# Changing a minibinder against a Bacteroidales response regulator

The target is a two-component system response regulator from a Bacteroidales bacterium.

Target sequence: MKKILILDDKEAIAKILSMYIGKENEIVWFDNPQKGIVWLDQGNIPDLIITDLNMPIMSGEEFLKYIKQNQLYREIKVIILSSNDSTTEKIRLLEMGAIDYIVKPFNPVELNLRVKKLL

Starting minibinder: MKKKKYTKKELREVKRVIREEIGDEELESQFDFISNNKEADLSEDEFEDFIEVILKVIKKELKQ

Co-folded model of the target and the binder:
């Protein structure tokens, strides 16, 4: 059983994700990335992080940067989940180290398959 | 167990609840993408599973 961290300030979307990917995985959800950072700093290392981009106070991009700049966390796979479908944005975040970029709205069956391939 | 098929009228009511009673634009967009978009390409069972997920999410949101 793998552990997946979800960062999304919209609880409803996080619940949809959890109902699909949580059948075979343990889900940990926080409504902001600062709580995720506290959880990581307590010695919790997930197999995958799925983070939204547009979150108040700290963006998913800022969170991705924090993960990839930290020796303890840089190997954690990070998926970006965002309503922004700009090719420029996708390329930029993939170059920063995100393993995948998924556009909202999404097909949850397809998303689950993409997650399975990474675990 | 037999999956319930949802009528167009029932789907419109689900959308109304999302828009008017929950007020969550991302959830509404996610629902619309699956329910009205041929590109989603879900099987009948996958579609009905998605609607059941949405109904559970709606129930939880309205409890708050």
């Amino acid at each position: 059983m793998k552990k997946i961290l979800i960062l999304d300030d919209k609880e409803a979307i996080a619940k949809i994700l959890s109902m699909y990917i949580g059948k075979e995985n343990e889900i940990v959800w926080f409504d902001n990335p600062q709580k995720g950072i506290v959880w990581l700093d307590q010695g919790n290392i997930p197999d995958l992080i799925i983070t939204d981009l547009n979150m108040p106070i700290m963006s998913g991009e800022e969170f991705l940067k924090y993960i990839k700049q930290n020796q303890l966390y840089r190997e954690i796979k990070v998926i970006i989940l965002s309503s922004n479908d700009s090719t420029t944005e996708k390329i930029r975040l993939l170059e920063m180290g995100a393993i995948d970029y998924i556009v909202k709205p999404f097909n949850p069956v397809e998303l689950n398959l993409r997650v399975k391939k990474l675990l | 167990m037999k999956k319930k098929k949802y009528t167009k009228k029932e789907l419109r009511e689900v959308k109304r609840v999302i828009r008017e009673e929950i007020g969550d634009e991302e959830l509404e967009s996610q629902f619309d993408f699956i329910s009205n978009n041929k590109e989603a390409d879900l099987s009948e069972d996958e579609f009905e599973d998605f609607i059941e997920v949405i109904l559970k999410v709606i129930k939880k949101e309205l409890k708050q």

All structures and binding outcomes here are computed predictions, not measurements.

## Ile34Thr + Glu61Tyr

The binder's Ile34, in helix 2, rested on target Pro108, while Glu61, in helix 3, lay near the like-charged target Glu11. This variant was predicted to bind far worse than the starting design and was dropped. No reliable complex emerged, leaving the cause open.

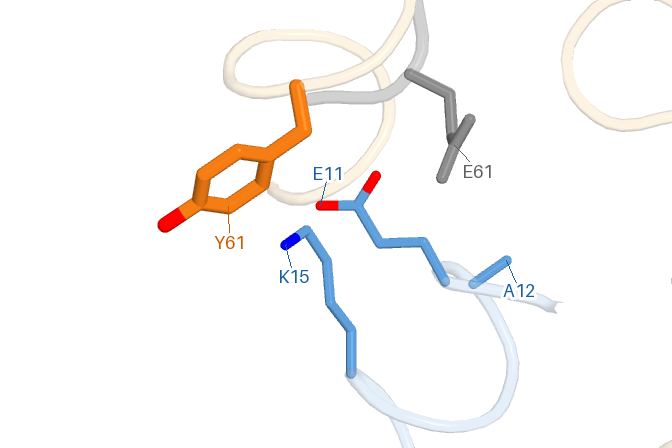
Glu61Tyr overlaid on the earlier pose near Glu11, Ala12 and Lys15, with the old side chain gray, the new one orange and target residues blue. Only one of the repeated predictions is pictured each time, with dashes for its possible hydrogen bonds; the description keeps to bonds found in a majority of the models.

## Phe33Gln + Lys60Glu

Phe33, in helix 2, covered target Pro105, Phe106 and Asn107, and Lys60, in helix 3, touched target Lys15. The binding outlook was strongly negative, and both changes were discarded. The binder's placement was uncertain, but polar glutamine may suit that largely nonpolar loop poorly.

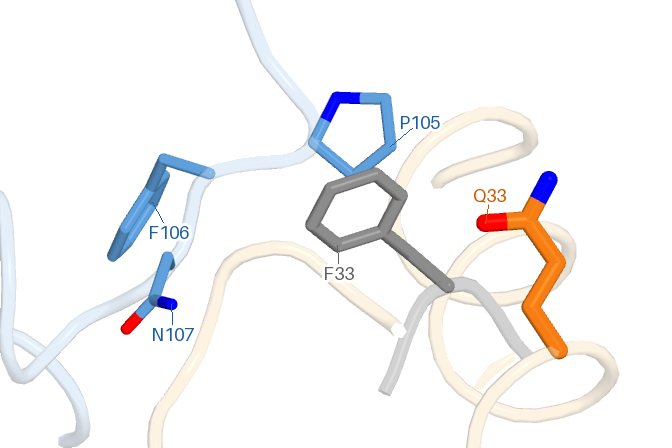
Phe33Gln overlaid on the earlier pose beside target Pro105, Phe106 and Asn107.

## Glu26Arg + Gln30Glu

In helix 2, Glu26 formed a salt bridge with target Lys104 and touched Lys10 and Ile13, though acidic Asp8 and Asp52 were close. Gln30 lay against target Ile13, Pro105 and Phe106, hydrogen bonding to the Phe106 backbone. The changes were predicted to be very detrimental and were dropped. No dependable pose resulted; losing the salt bridge or putting charge against nonpolar residues could have been responsible.

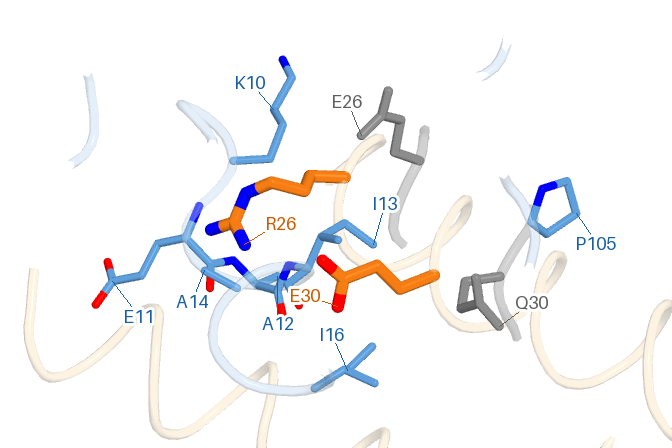
Glu26Arg + Gln30Glu overlaid on the earlier pose near target Lys10, Ile13 and Pro105.

## Glu26Leu + Gln30Ile

The same binder residues, which bonded to target Lys104 and Phe106, became hydrophobic. Predicted binding deteriorated sharply, so the starting design stayed. The complex was again unresolved, though neither new side chain could have supplied those polar bonds.

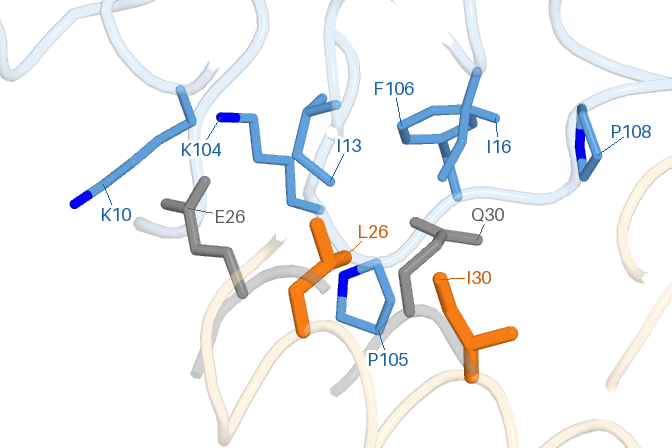
Glu26Leu + Gln30Ile overlaid on the earlier pose near target Ile13, Lys104 and Phe106.

## Ala40Ser + Glu61Asn

Ala40, in a binder loop, hydrogen bonded through its backbone to target Asn107, and Glu61 neighbored target Glu11. The variant was modelled as a much worse binder and was set aside. Ser40 only grazed Asn107, Asn61 found no stable partner, and binder Ile54 and Lys56 left target Ile16 and Met19. Both the loop and helix 3 appeared to loosen.

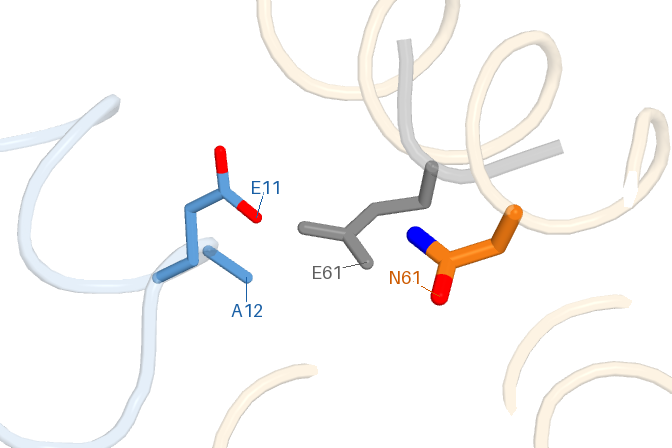
Glu61Asn beside target Glu11 and Ala12.

## Ala40Gly + Val53Thr

Ala40 bonded to target Asn107, while Val53, in helix 3, nestled against target Ile16, Met19 and Tyr20. The binding outlook was very poor, and neither change was kept. No pose could be trusted, but a hydroxyl in that hydrophobic patch or a floppier loop might have been costly.

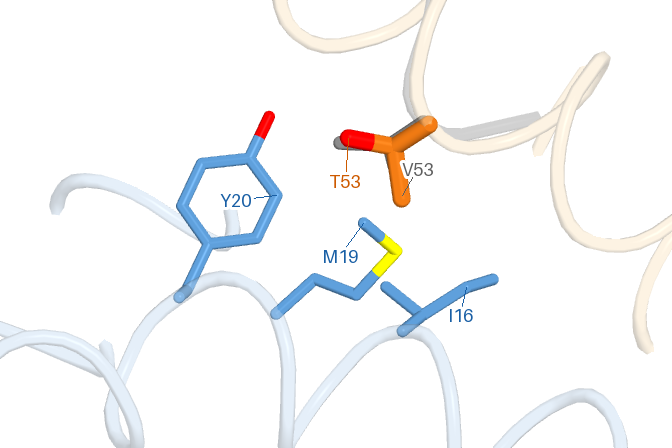
Val53Thr overlaid on the earlier pose beside target Ile16, Met19 and Tyr20.

## Ile34Ala + Glu61Arg

Ile34 contacted target Pro108, and Glu61 faced target Glu11. This pair was predicted to harm binding greatly and was dropped. The binder had no well-defined placement. As with Ile34Thr, a smaller side chain may have weakened packing, although position 61 changed both times too.

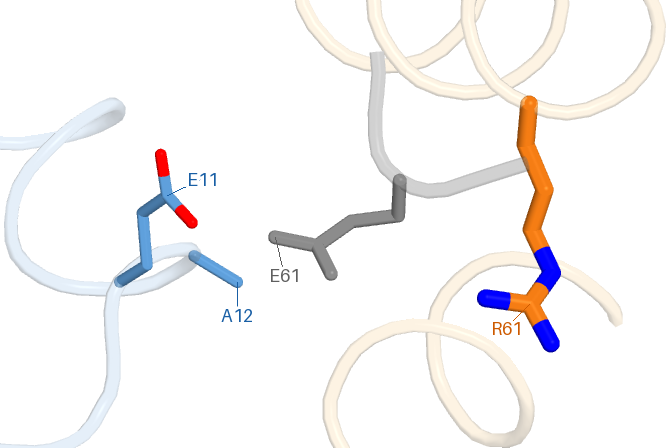
Glu61Arg overlaid on the earlier pose near target Glu11 and Ala12.

## Phe33Leu + Asp49Tyr

Phe33 spanned target Pro105 to Asn107, while Asp49, in helix 3, just brushed target Tyr20. Predicted binding declined, leaving the starting design in place.

Leu33 kept Pro105 and Phe106, and Tyr49 met target Met19, but the binder shifted. Its Asp24 and Glu26 gained salt bridges to target Lys10, and Glu26 bonded to Ser83. These apparently did not compensate for Ala40 losing target Asn107, and Leu42 and Glu46 losing Val109.

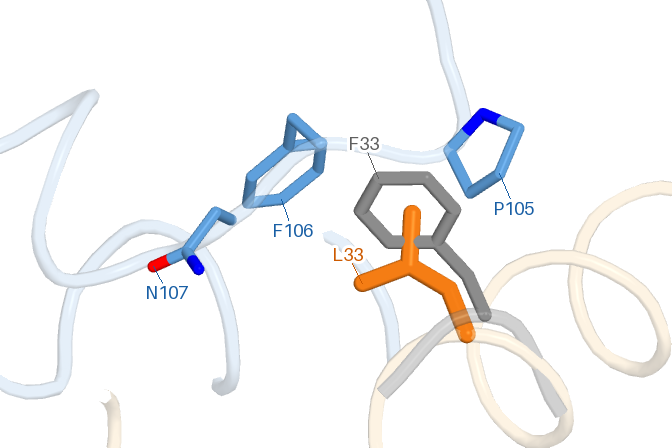
Phe33Leu beside target Pro105, Phe106 and Asn107.

## Ile54Leu + Lys60Gly

In helix 3, Ile54 leaned on target Ile16, and Lys60 on target Lys15. This variant was predicted to bind better and became the best design so far. Leu54 only skimmed Ile16, and Gly60 made no lasting contact, so these contacts do not explain the gain. Removing a positive charge beside Lys15 may have helped, although Lys60Glu also did so, in a pair that fared badly.

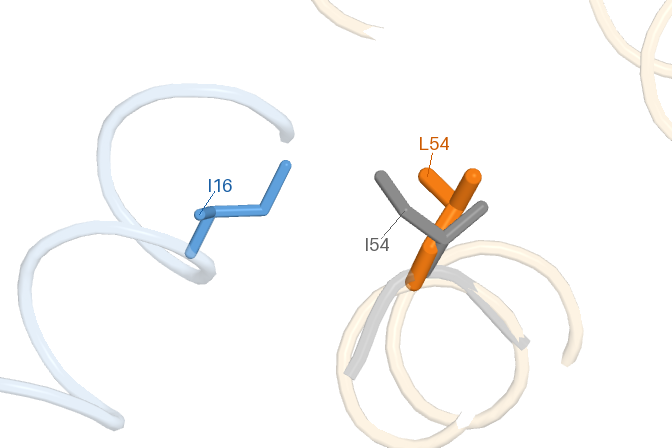
Ile54Leu beside target Ile16.

## Asp49Glu + Glu61Leu

Asp49 hardly reached target Tyr20. Glu61, still near target Glu11, now formed a salt bridge with Lys15. The binding outlook was positive, and both changes joined Ile54Leu + Lys60Gly in the best design so far.

Glu49 formed a salt bridge with target Lys23, and Leu61 settled against Glu11 and Ala12, while binder Phe50 left target Pro108. Glutamate's extra reach may have helped, as may leucine's nonpolar contact without repulsion from Glu11. Charge removal alone was no guarantee, since Tyr, Asn and Arg at 61 had all appeared in poorer variants.

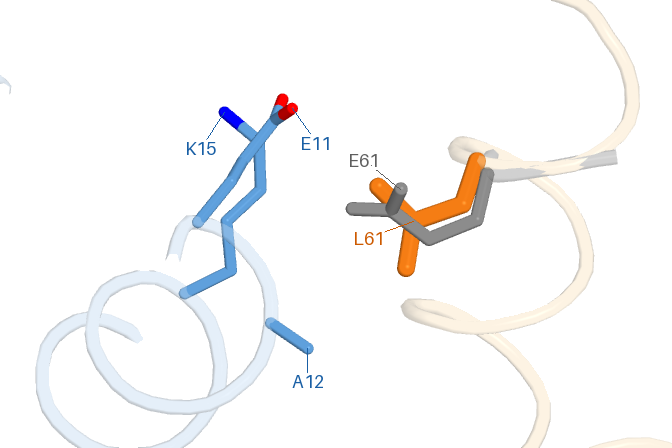
Glu61Leu beside target Glu11, Ala12 and Lys15.

## Glu21Leu + Gln30Trp

Glu21, in helix 1, had no regular target contact; Gln30 touched target Ile13, Pro105 and Phe106. The changes were predicted to be detrimental and were not kept. Leu21 stayed off the interface. Trp30 preserved the hydrogen bond to the Phe106 backbone and added target Ile16 and Pro108, so the broader contact did not explain the decline.

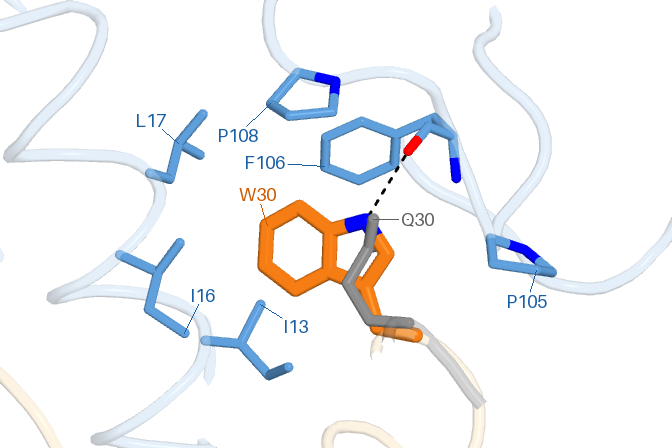
Gln30Trp among target Ile13, Ile16, Pro105, Phe106 and Pro108.

## Phe50Ile + Gln64Glu

Phe50, in helix 3, touched target Ile16 and bonded through its backbone to Tyr20. The terminal Gln64 hydrogen bonded to target Glu11. Predicted binding fell steeply against the best design so far, which was retained.

Ile50 contacted Ile16, Met19 and Tyr20, but the pose moved and binder Leu42 and Glu46 lost target Val109. Glu64 had no steady partner, plausibly because Glu11 repelled it.

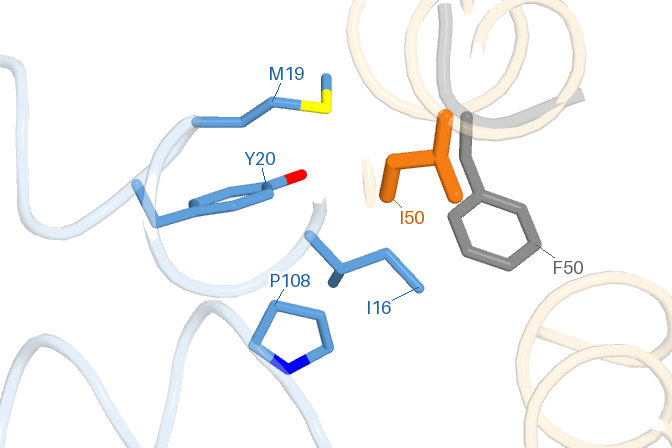
Phe50Ile near target Ile16, Met19, Tyr20 and Pro108, with the old binder overlaid on the new pose.

## Gln30Trp + Ala40Phe

Gln30 bonded to the target's Phe106 backbone, and Ala40 to target Asn107. This variant was expected to bind worse than the best design so far and was dropped. Trp30 again reached target Ile16 and Pro108, Phe40 lay against Phe106 and Asn107 without the hydrogen bond, and binder Leu27 traded target Ala12 for Ile13. Two declines with tryptophan suggested that it fitted less well than glutamine, though it was never tested alone.

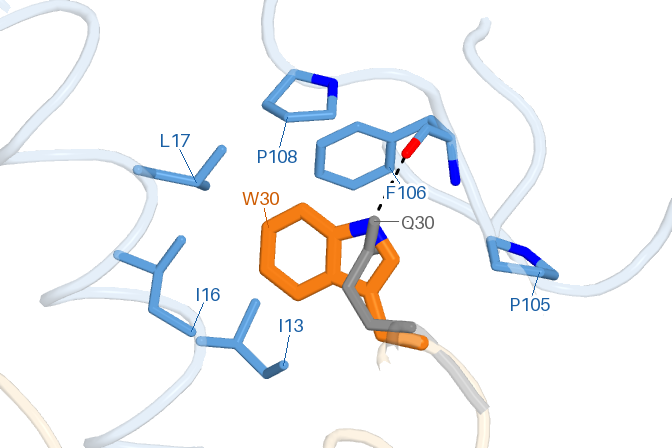
Gln30Trp beside target Ile13, Ile16, Pro105, Phe106 and Pro108.

## Leu27Met + Lys56Arg

Leu27, in helix 2, touched target Ala12, and Lys56, in helix 3, touched target Met19. The binding outlook was neutral, so the best design so far stayed. Met27 kept Ala12 and added target Ile16, while Arg56 kept Met19. These conservative changes preserved side-chain character, and small gains and losses elsewhere may have balanced.

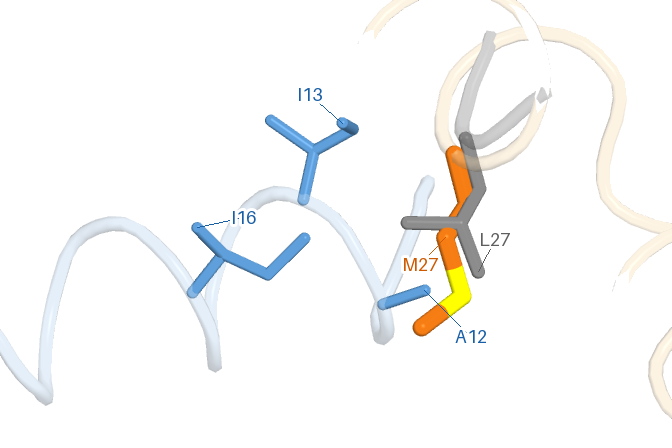
Leu27Met beside target Ala12, Ile13 and Ile16.

## Leu42Arg + Val53Phe

Leu42, in a binder loop, rested on target Val109, and Val53 on target Ile16, Met19 and Tyr20. The pair was predicted to be highly detrimental and was discarded.

Arg42 scarcely met Val109, and Phe53 contacted target Lys15 and Met19, giving up Ile16 and Tyr20. Binder Ala40 and Glu46 also lost target Asn107 and Val109. The ring may have been too bulky, or arginine too polar for its nonpolar partner.

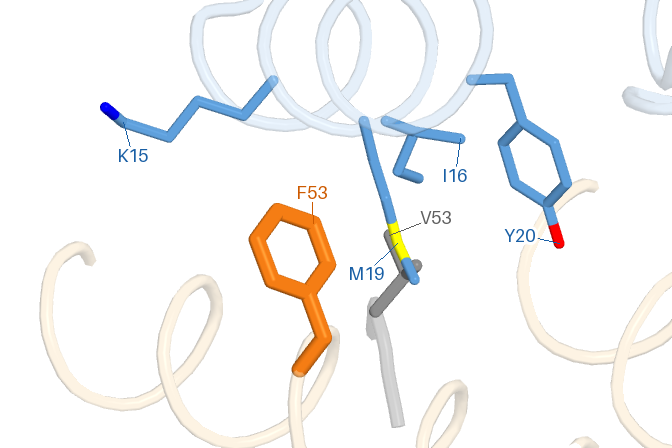
Val53Phe near target Lys15, Ile16, Met19 and Tyr20.

## Glu26Gly + Phe33Tyr

Glu26 paired with target Lys104, and Phe33 covered target Pro105 and Phe106. Predicted binding deteriorated greatly, and the variant was dropped. The binder adopted a different pose, with Gly26 free of stable contacts and Tyr33 touching target Tyr20 and Val109 and bonding to Asn112. The lost salt bridge or the added hydroxyl may have unsettled the original arrangement.

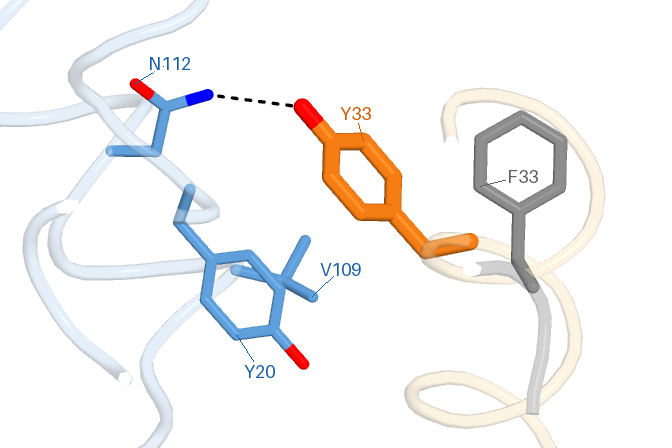
Glu26Gly + Phe33Tyr, showing position 33 near target Tyr20, Val109 and Asn112, with the old binder overlaid on the new pose.

## The final design and what the target wants

The best design overall carried Asp49Glu + Ile54Leu + Lys60Gly + Glu61Leu. It was predicted to bind far better than the start, with a confidently modelled interface.

Final minibinder: MKKKKYTKKELREVKRVIREEIGDEELESQFDFISNNKEADLSEDEFEEFIEVLLKVIKGLLKQ

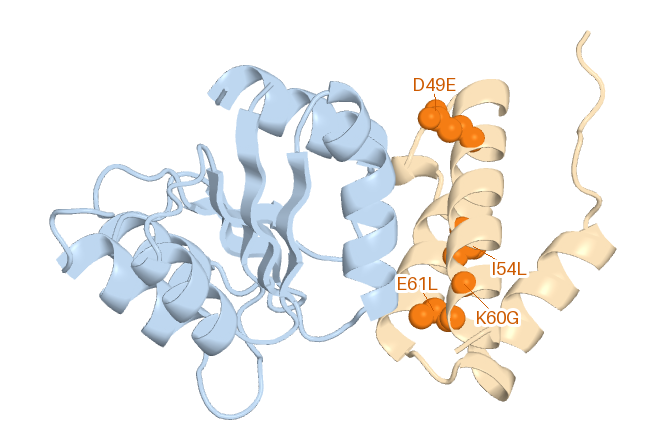
The final complex, with the target pale blue, the binder pale orange and the changed side chains as orange spheres.

Because changes came in pairs, single-position preferences remain inferences. In binder helix 2, the predictions favor acidic Glu26 facing target Lys104, Gln30 bonding to the Phe106 backbone, and Phe33 over Pro105 and Phe106. They also favor keeping Ile34, Ala40 for its bond to target Asn107, and nonpolar Leu42 on Val109.

In helix 3, they favor Phe50 and a compact, hydrophobic Val53 against the target's Ile16, Met19 and Tyr20 patch. Glu49 reaching target Lys23, Leu61 against Glu11 and Ala12, and neutral Gln64 bonding to Glu11 flank that patch. Leu54 and Gly60 were favored together, and Met27 with Arg56 was tolerated.

The predictions argue against removing the acid at binder position 26, tryptophan at 30, polar or bulky replacements at 53, and negative charge near target Glu11. Added contacts did not pay when the binder also lost its hold on target Asn107 or Val109.